User: The target is a polyketide cyclase, with this sequence: MLHAFDESATIAGDLDAIWRTVSDVAGWSTWDPHVLESGTDTPFEVGGGGWTISRIVKGRRSYFKLVEVDPGRGYTTESPMPLGKMLIINKYEQAGPGLVKLSRRVEVHGGFAPVYGFFWAKAFQADTRATFEELGREIKLRATRAETSR

The starting design is a 74-residue minibinder: DEEYERLLKQANEDLAEAKEEIKARGIDDPIEIFKEGIKVFDKAIKMAKDHKKAVKDLKAIKRFLEEFLEDLEQ

The two are predicted to dock like this:
């Protein structure tokens, strides 16, 4: 069984700035409205991982593994779900001068997929749109801090 | 296992019917929605009573929903 959704947005920025921001797992909670808390003990590479406490599933850590990492271009996380797993597939592409296309596909595999689709999928889809908007703001803020520190 | 797949399919069909009933009644309260979903899995567990694997898996779904409902009611 599978439940899936896709979201995309084009924002101002560059691939290096986006990559530095999204690969900073401990920093996710400072800008991503979906993430209340986050952390990691590993480098951002295949076989590494981390955890989040999300706005949707409060009160407990959700652990993930990095199963695909293409530096500057994307990454995929895998998390356990009842009767299966969730994949979050992130891709970043140059869309023109100073513009990057952000894409996320979420896949819930296994017997929990219809239940996830019923209760959580719409909320996470909406949060993903908010994540993309706030990523654009975070890139600008980080660029400003870097200029000030020089 | 055909019986396992049938029992899970039936539970998912019952959940879809509950969704339509919730929509028809104009219910928007997340707590009420989760309570209705839990009732679906209560029924599914009873229907699956002779199938140990299906009962185990349906209980895992129900437990996940109950834990989330508990967080919502805080």
């Amino acid at each position: 069984m599978l439940h899936a959704f896709d979201e995309s947005a084009t924002i101002a920025g560059d691939l290096d700035a986006i990559w530095r921001t999204v690969s900073d797992v401990a920093g996710w909670s400072t800008w991503d409205p979906h993430v209340l808390e986050s952390g990691t003990d590993t480098p951002f590479e295949v076989g590494g991982g981390g955890w989040t406490i999300s706005r949707i599933v409060k009160g407990r850590r959700s652990y993930f593994k990095l199963v695909e990492v293409d530096p500057g271009r994307g990454y995929t996380t895998e998390s356990p779900m009842p009767l299966g797993k969730m994949l979050i597939i992130n891709k970043y592409e140059q869309a023109g001068p100073g513009l990057v296309k952000l894409s996320r596909r979420v896949e819930v595999h296994g017997g929990f997929a219809p239940v996830y689709g019923f209760f959580w999928a719409k909320a996470f889809q909406a949060d993903t749109r908010a994540t993309f908007e706030e990523l654009g703001r975070e890139i600008k803020l980080r660029a400003t801090r870097a200029e000030t520190s020089r | 296992d055909e019986e396992y797949e049938r029992l899970l399919k039936q539970a998912n069909e019952d959940l879809a019917e509950a969704k339509e009933e919730i929509k028809a009644r104009g219910i928007d309260d997340p707590i009420e929605i989760f309570k209705e979903g839990i009732k679906v899995f209560d029924k599914a567990i009873k229907m699956a009573k002779d199938h140990k694997k299906a009962v185990k898996d349906l209980k895992a779904i129900k437990r996940f929903l109950e834990e989330f409902l508990e967080d919502l009611e805080q």

Where does it sit?

Advisor: Its three helices cover a largely hydrophobic site. The target contributes helical residues F112, P114, V115, F118, F119 and W120, along with loop residues including I56, V57, R60, P82 and L83. All structures and outcomes here come from a predictive model, not from measurement, so real binding may differ.

User: What does L8Y do, in the binder's first helix?

Advisor: Predicted binding is reduced. L8 has no stable contact, whereas tyrosine lies against target M1 and G111 and hydrogen-bonds to the G111 backbone. These added contacts do not explain the loss.

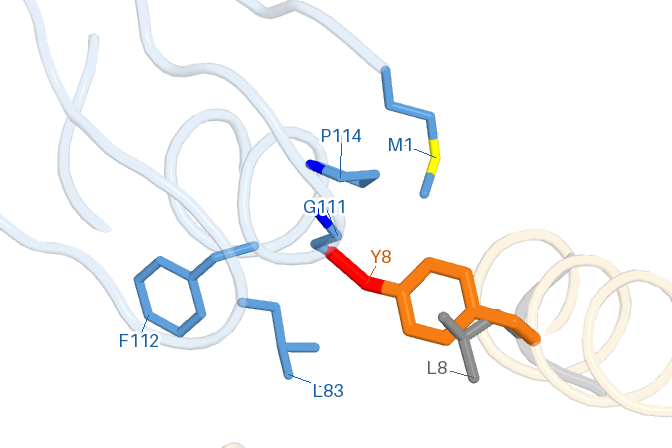
L8Y near target M1 and G111, with the old side chain gray, the new one orange and target residues blue. Here and below, any dashes link polar atoms that lie close in one sampled model; only those that persist from model to model count as bonds in the text.

User: And I61V, in the third helix?

Advisor: It comes out behind in the prediction. Both side chains touch target L83, F112 and V115, but valine is a carbon smaller and probably fills the space less well.

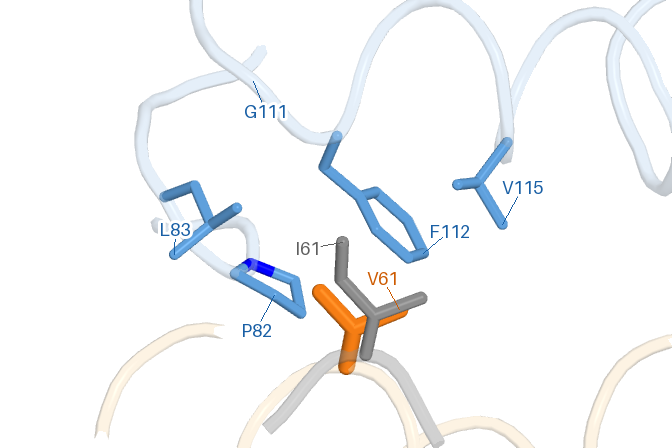
I61V beside target L83, F112 and V115.

User: What about L65E with E67R?

Advisor: Predicted binding is greatly reduced, and the binder cannot be placed reliably. L65 covers target F119 and W120, a poor setting for a charge, and arginine at 67 could turn the salt bridge with target R60 into repulsion. Either might be responsible.

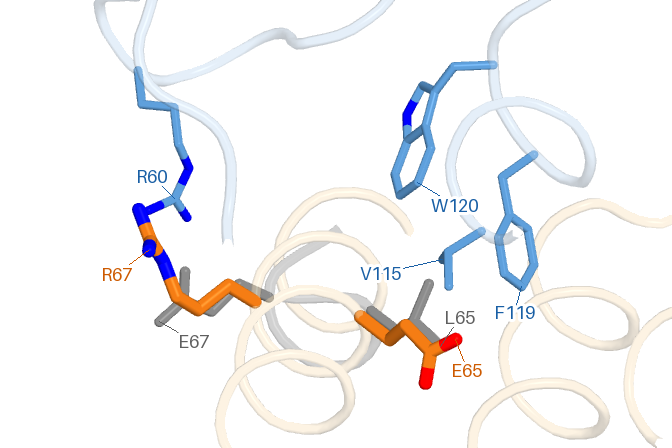
L65E and E67R with target R60, F119 and W120.

User: How does F34A with D57K fare?

Advisor: It is a poorer predicted binder. In the second helix, F34 rests on target F119 and W120, while alanine only grazes F119. Binder position 57 touches target L83 either way. Elsewhere, binder Y4 and L8 gain contacts while N12, L65 and F68 lose some. The missing ring is a plausible cause, but is not isolated.

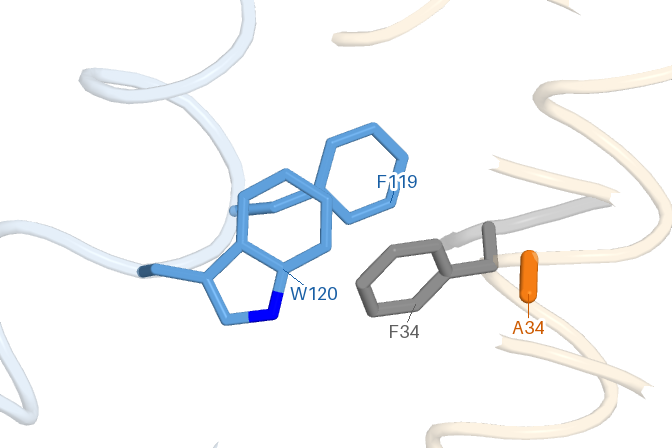
F34A beside target F119 and W120.

User: What if the substitution is D57S, alone?

Advisor: Predicted binding is essentially unchanged. Serine meets target L83 as aspartate does, so the negative charge seems dispensable. The starting sequence remains the working design.

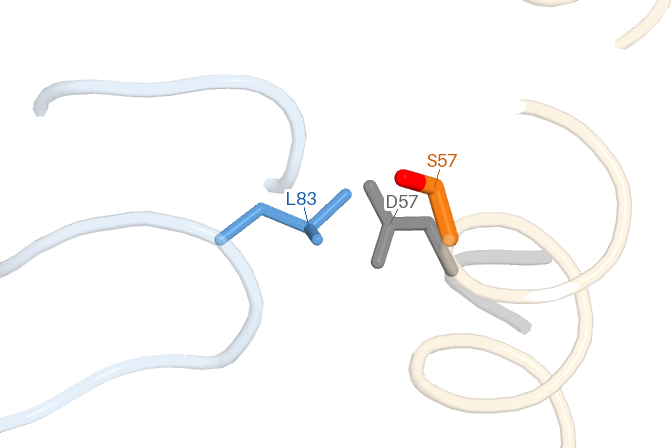
D57S next to target L83.

User: What happens with I22R and F41V?

Advisor: This design falls far behind in the prediction, with no dependable placement. I22, in the first helix, has no lasting target contact, and F41, in the second, touches target V115. Adding a charge and removing a ring could each disturb the binder's own packing.

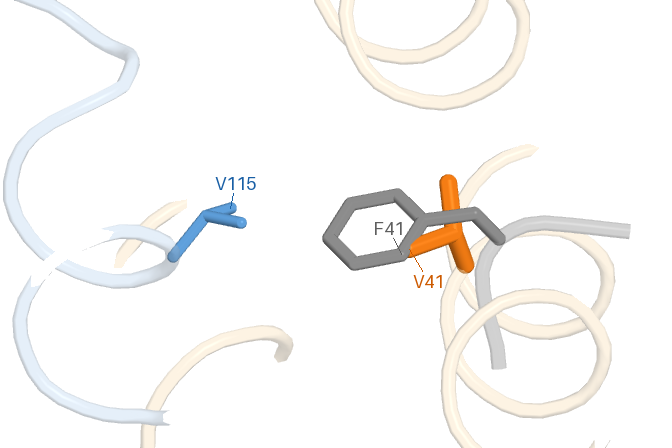
F41V near target V115.

User: And I22L by itself?

Advisor: The prediction is about level. Neither side chain holds a contact with the target, and leucine preserves the size and hydrophobicity.

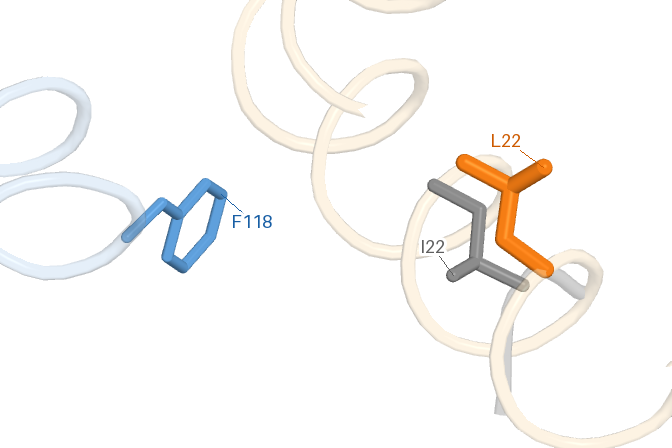
I22L with target F118.

User: What about F64A and F68L, in the third helix?

Advisor: The result is a much poorer predicted binder. F64 touches target P82, F112 and W120, and alanine keeps only F112. F68 touches target I56, V57 and W120, and leucine keeps only W120. Losing both rings probably leaves much of this hydrophobic surface uncovered.

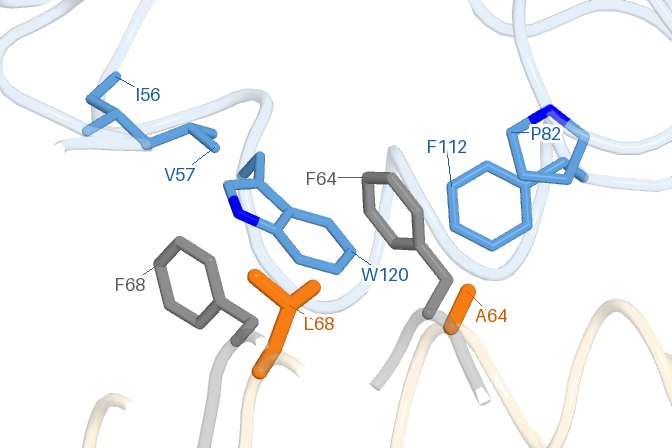
F64A and F68L among target I56, V57, P82, F112 and W120.

User: How does F68V do alone?

Advisor: Predicted binding holds about steady. Valine also retains only target W120, so the I56 and V57 contacts appear expendable. That points to F64A as the likelier problem in the previous design, although valine is not an exact stand-in for leucine.

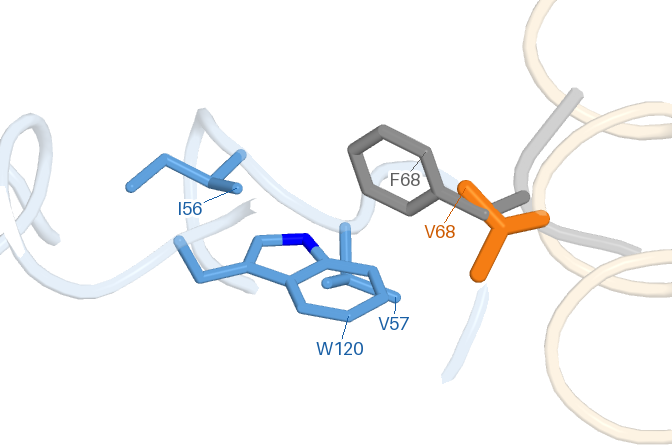
F68V with target I56, V57 and W120.

User: And F64Y?

Advisor: Predicted binding is improved, and this becomes the working design. Tyrosine keeps the ring against target P82, F112 and W120. Its hydroxyl shows no new hydrogen bond to the target, so the contacts leave the gain unexplained.

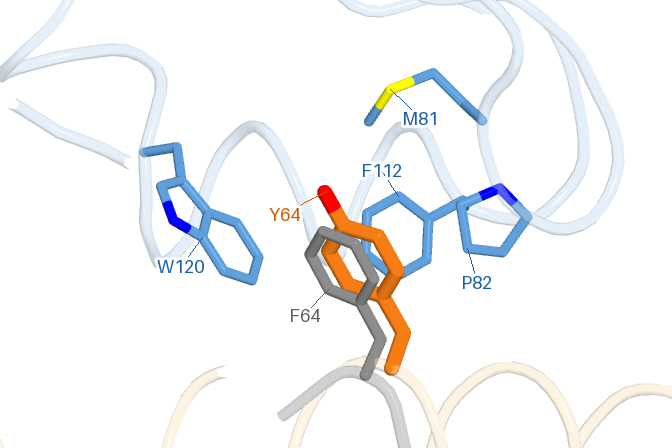
F64Y among target M81, P82, F112 and W120.

User: What do N12M, E67S and E70M do on that background?

Advisor: Together they leave predicted binding about the same, and are not kept. In the first helix, M12 adds target V115 to the P114 contact of N12. S67 hydrogen-bonds to target R60, which E67 only brushes in this working design. Position 70 makes no stable contact either way. Individual effects could be small or could cancel.

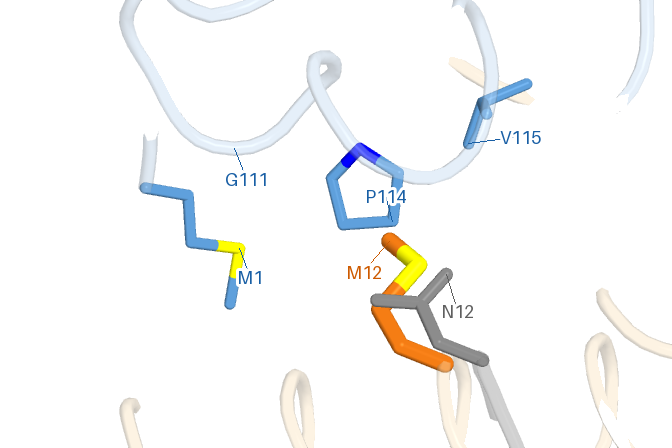
N12M near target P114 and V115.

User: How about F41L, I61W and Y64H?

Advisor: Predicted binding drops sharply, and the model finds no convincing arrangement. Leucine removes a ring beside target V115, tryptophan may crowd the space I61 fills between target L83, F112 and V115, and histidine brings polarity to target P82, F112 and W120. Their effects cannot be separated.

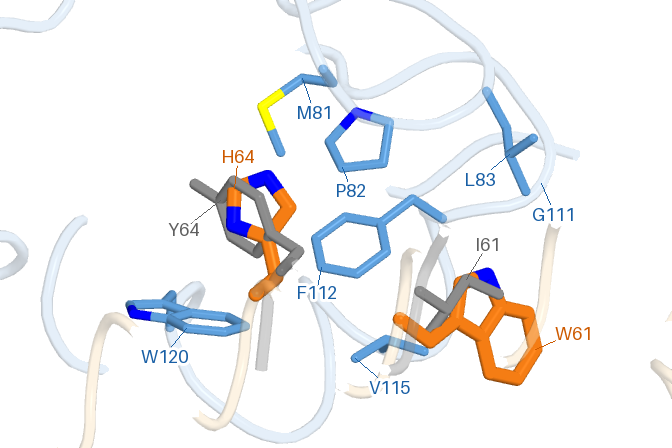
I61W and Y64H with target P82, L83, F112, V115 and W120.

User: What does L8Y do with Y64 present?

Advisor: It comes out behind the working design in the prediction. L8 just reaches target M1, while tyrosine again contacts M1 and G111 and bonds to the G111 backbone. A new hydrogen bond does not guarantee a gain.

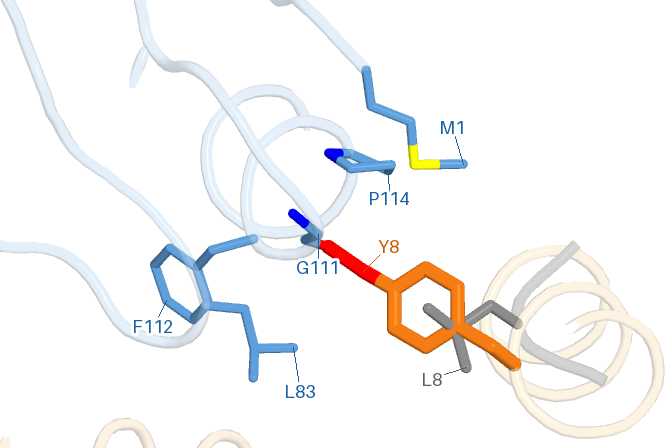
L8Y beside target M1, L83 and G111.

User: And L15Q, F34Y and L65M together?

Advisor: That is a far poorer predicted binder, with no trustworthy position on the target. L15, in the first helix, lies on target V115, F118 and F119, while F34 and L65 share F119 and W120. Added polarity at 15 or 34 may suit this oily patch badly, and flexible methionine may fit less snugly, but none is tested alone.

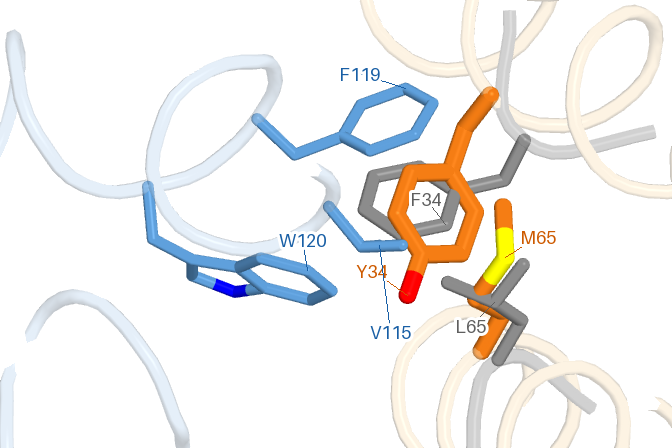
L65M and F34Y with target V115, F119 and W120.

User: What about L8Y paired with N12L?

Advisor: The pair comes out ahead in the prediction and joins the working design. Y8 now touches target L83 as well as M1 and G111, with the same backbone hydrogen bond. L12 adds target M1 to the P114 contact, while binder F41 loses target V115. Since L8Y alone falls behind, N12L makes the difference, perhaps by giving the ring a nonpolar neighbor one turn along. Whether N12L helps without Y8 is unknown.

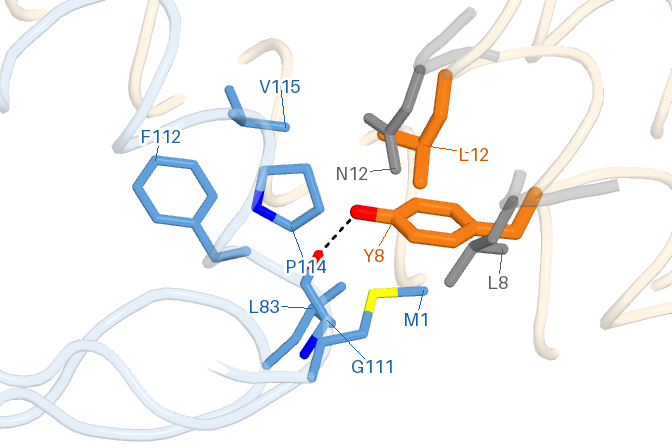
L8Y and N12L with target M1, L83, G111 and P114.

User: What follows from Y8T with E67M?

Advisor: Predicted binding is much reduced. T8 loses the tyrosine's hold on target M1, L83 and G111. M67 still touches target R60 but cannot form the salt bridge E67 makes in this working design, and binder D71 gains target V57. Both losses may contribute.

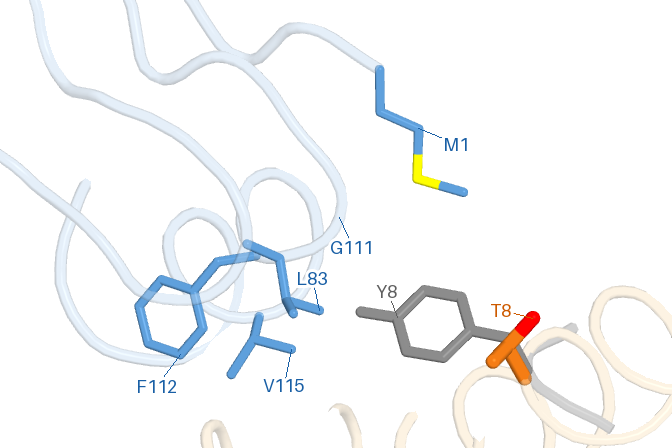
Y8T near target M1, L83 and G111.

User: And E5D, E13D and F68H?

Advisor: This is a better predicted binder, so all three carry forward. Positions 5 and 13, in the first helix, have no lasting target contact before or after. H68 gives up target I56, keeps V57 and W120, and adds a hydrogen bond to W120, while binder E67 loses its salt bridge to target R60. The new bond may explain the gain, though F68H is not isolated.

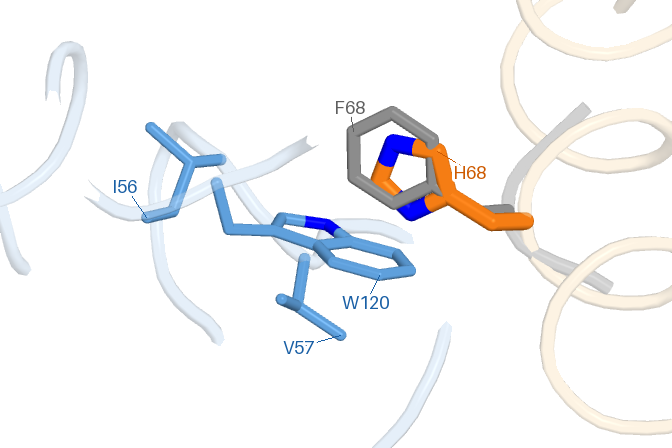
F68H beside target I56, V57 and W120.

User: What about Y4H, L15M and Y64F?

Advisor: Predicted binding is reduced. H4, in the first helix, loses the faint contact of Y4 with target L83. M15 adds target F119 to V115 and F118, and F64 keeps the same partners as Y64. The loss fits the earlier preference for tyrosine at 64, but the other substitutions may share in it.

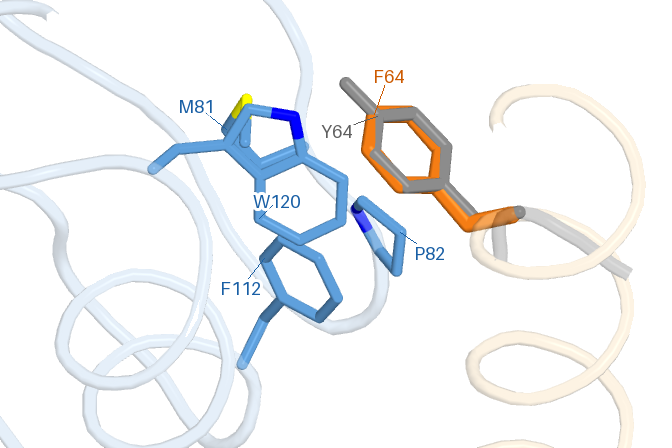
Y64F among target M81, P82, F112 and W120.

User: Which design is best overall?

Advisor: The one carrying E5D, L8Y, N12L, E13D, F64Y and F68H, a far better predicted binder than the start, with a confidently modelled interface: DEEYDRLYKQALDDLAEAKEEIKARGIDDPIEIFKEGIKVFDKAIKMAKDHKKAVKDLKAIKRYLEEHLEDLEQ

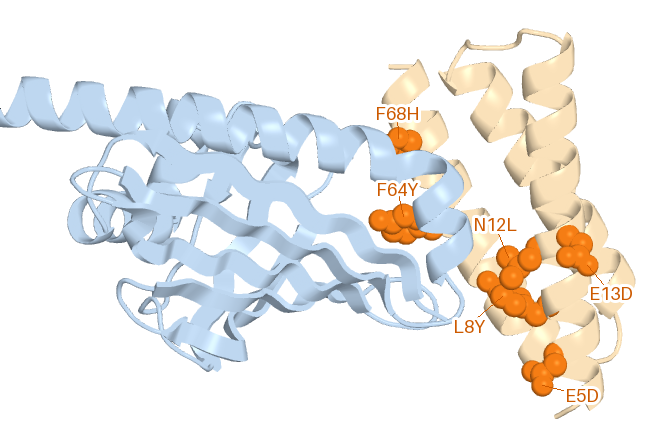
The final complex, with the target pale blue, the binder pale orange and side chains that differ from the start as orange spheres.

User: So what does this target want from a binder?

Advisor: The predictions favor a hydrophobic center: binder I61 against target L83, F112 and V115, and Y64 against target P82, F112 and W120. Isoleucine is preferred to valine at 61, and tyrosine to phenylalanine at 64. Binder L15, I33, F34 and L65 cover the target's V115, F118, F119 and W120 patch, though none is tested singly.

At one edge, the predictions favor binder Y8 together with L12, around target M1, G111 and P114. At the other, the best design has H68 hydrogen-bonded to target W120, and acidic E70 and D71 paired with target R60. Binder position 57 tolerates serine, and 68 tolerates valine.

They argue against adding Y8 while N12 remains and, less certainly because those substitutions come in groups, against stripping the central rings, putting charge or bulk into the hydrophobic center, or placing a positive residue opposite target R60.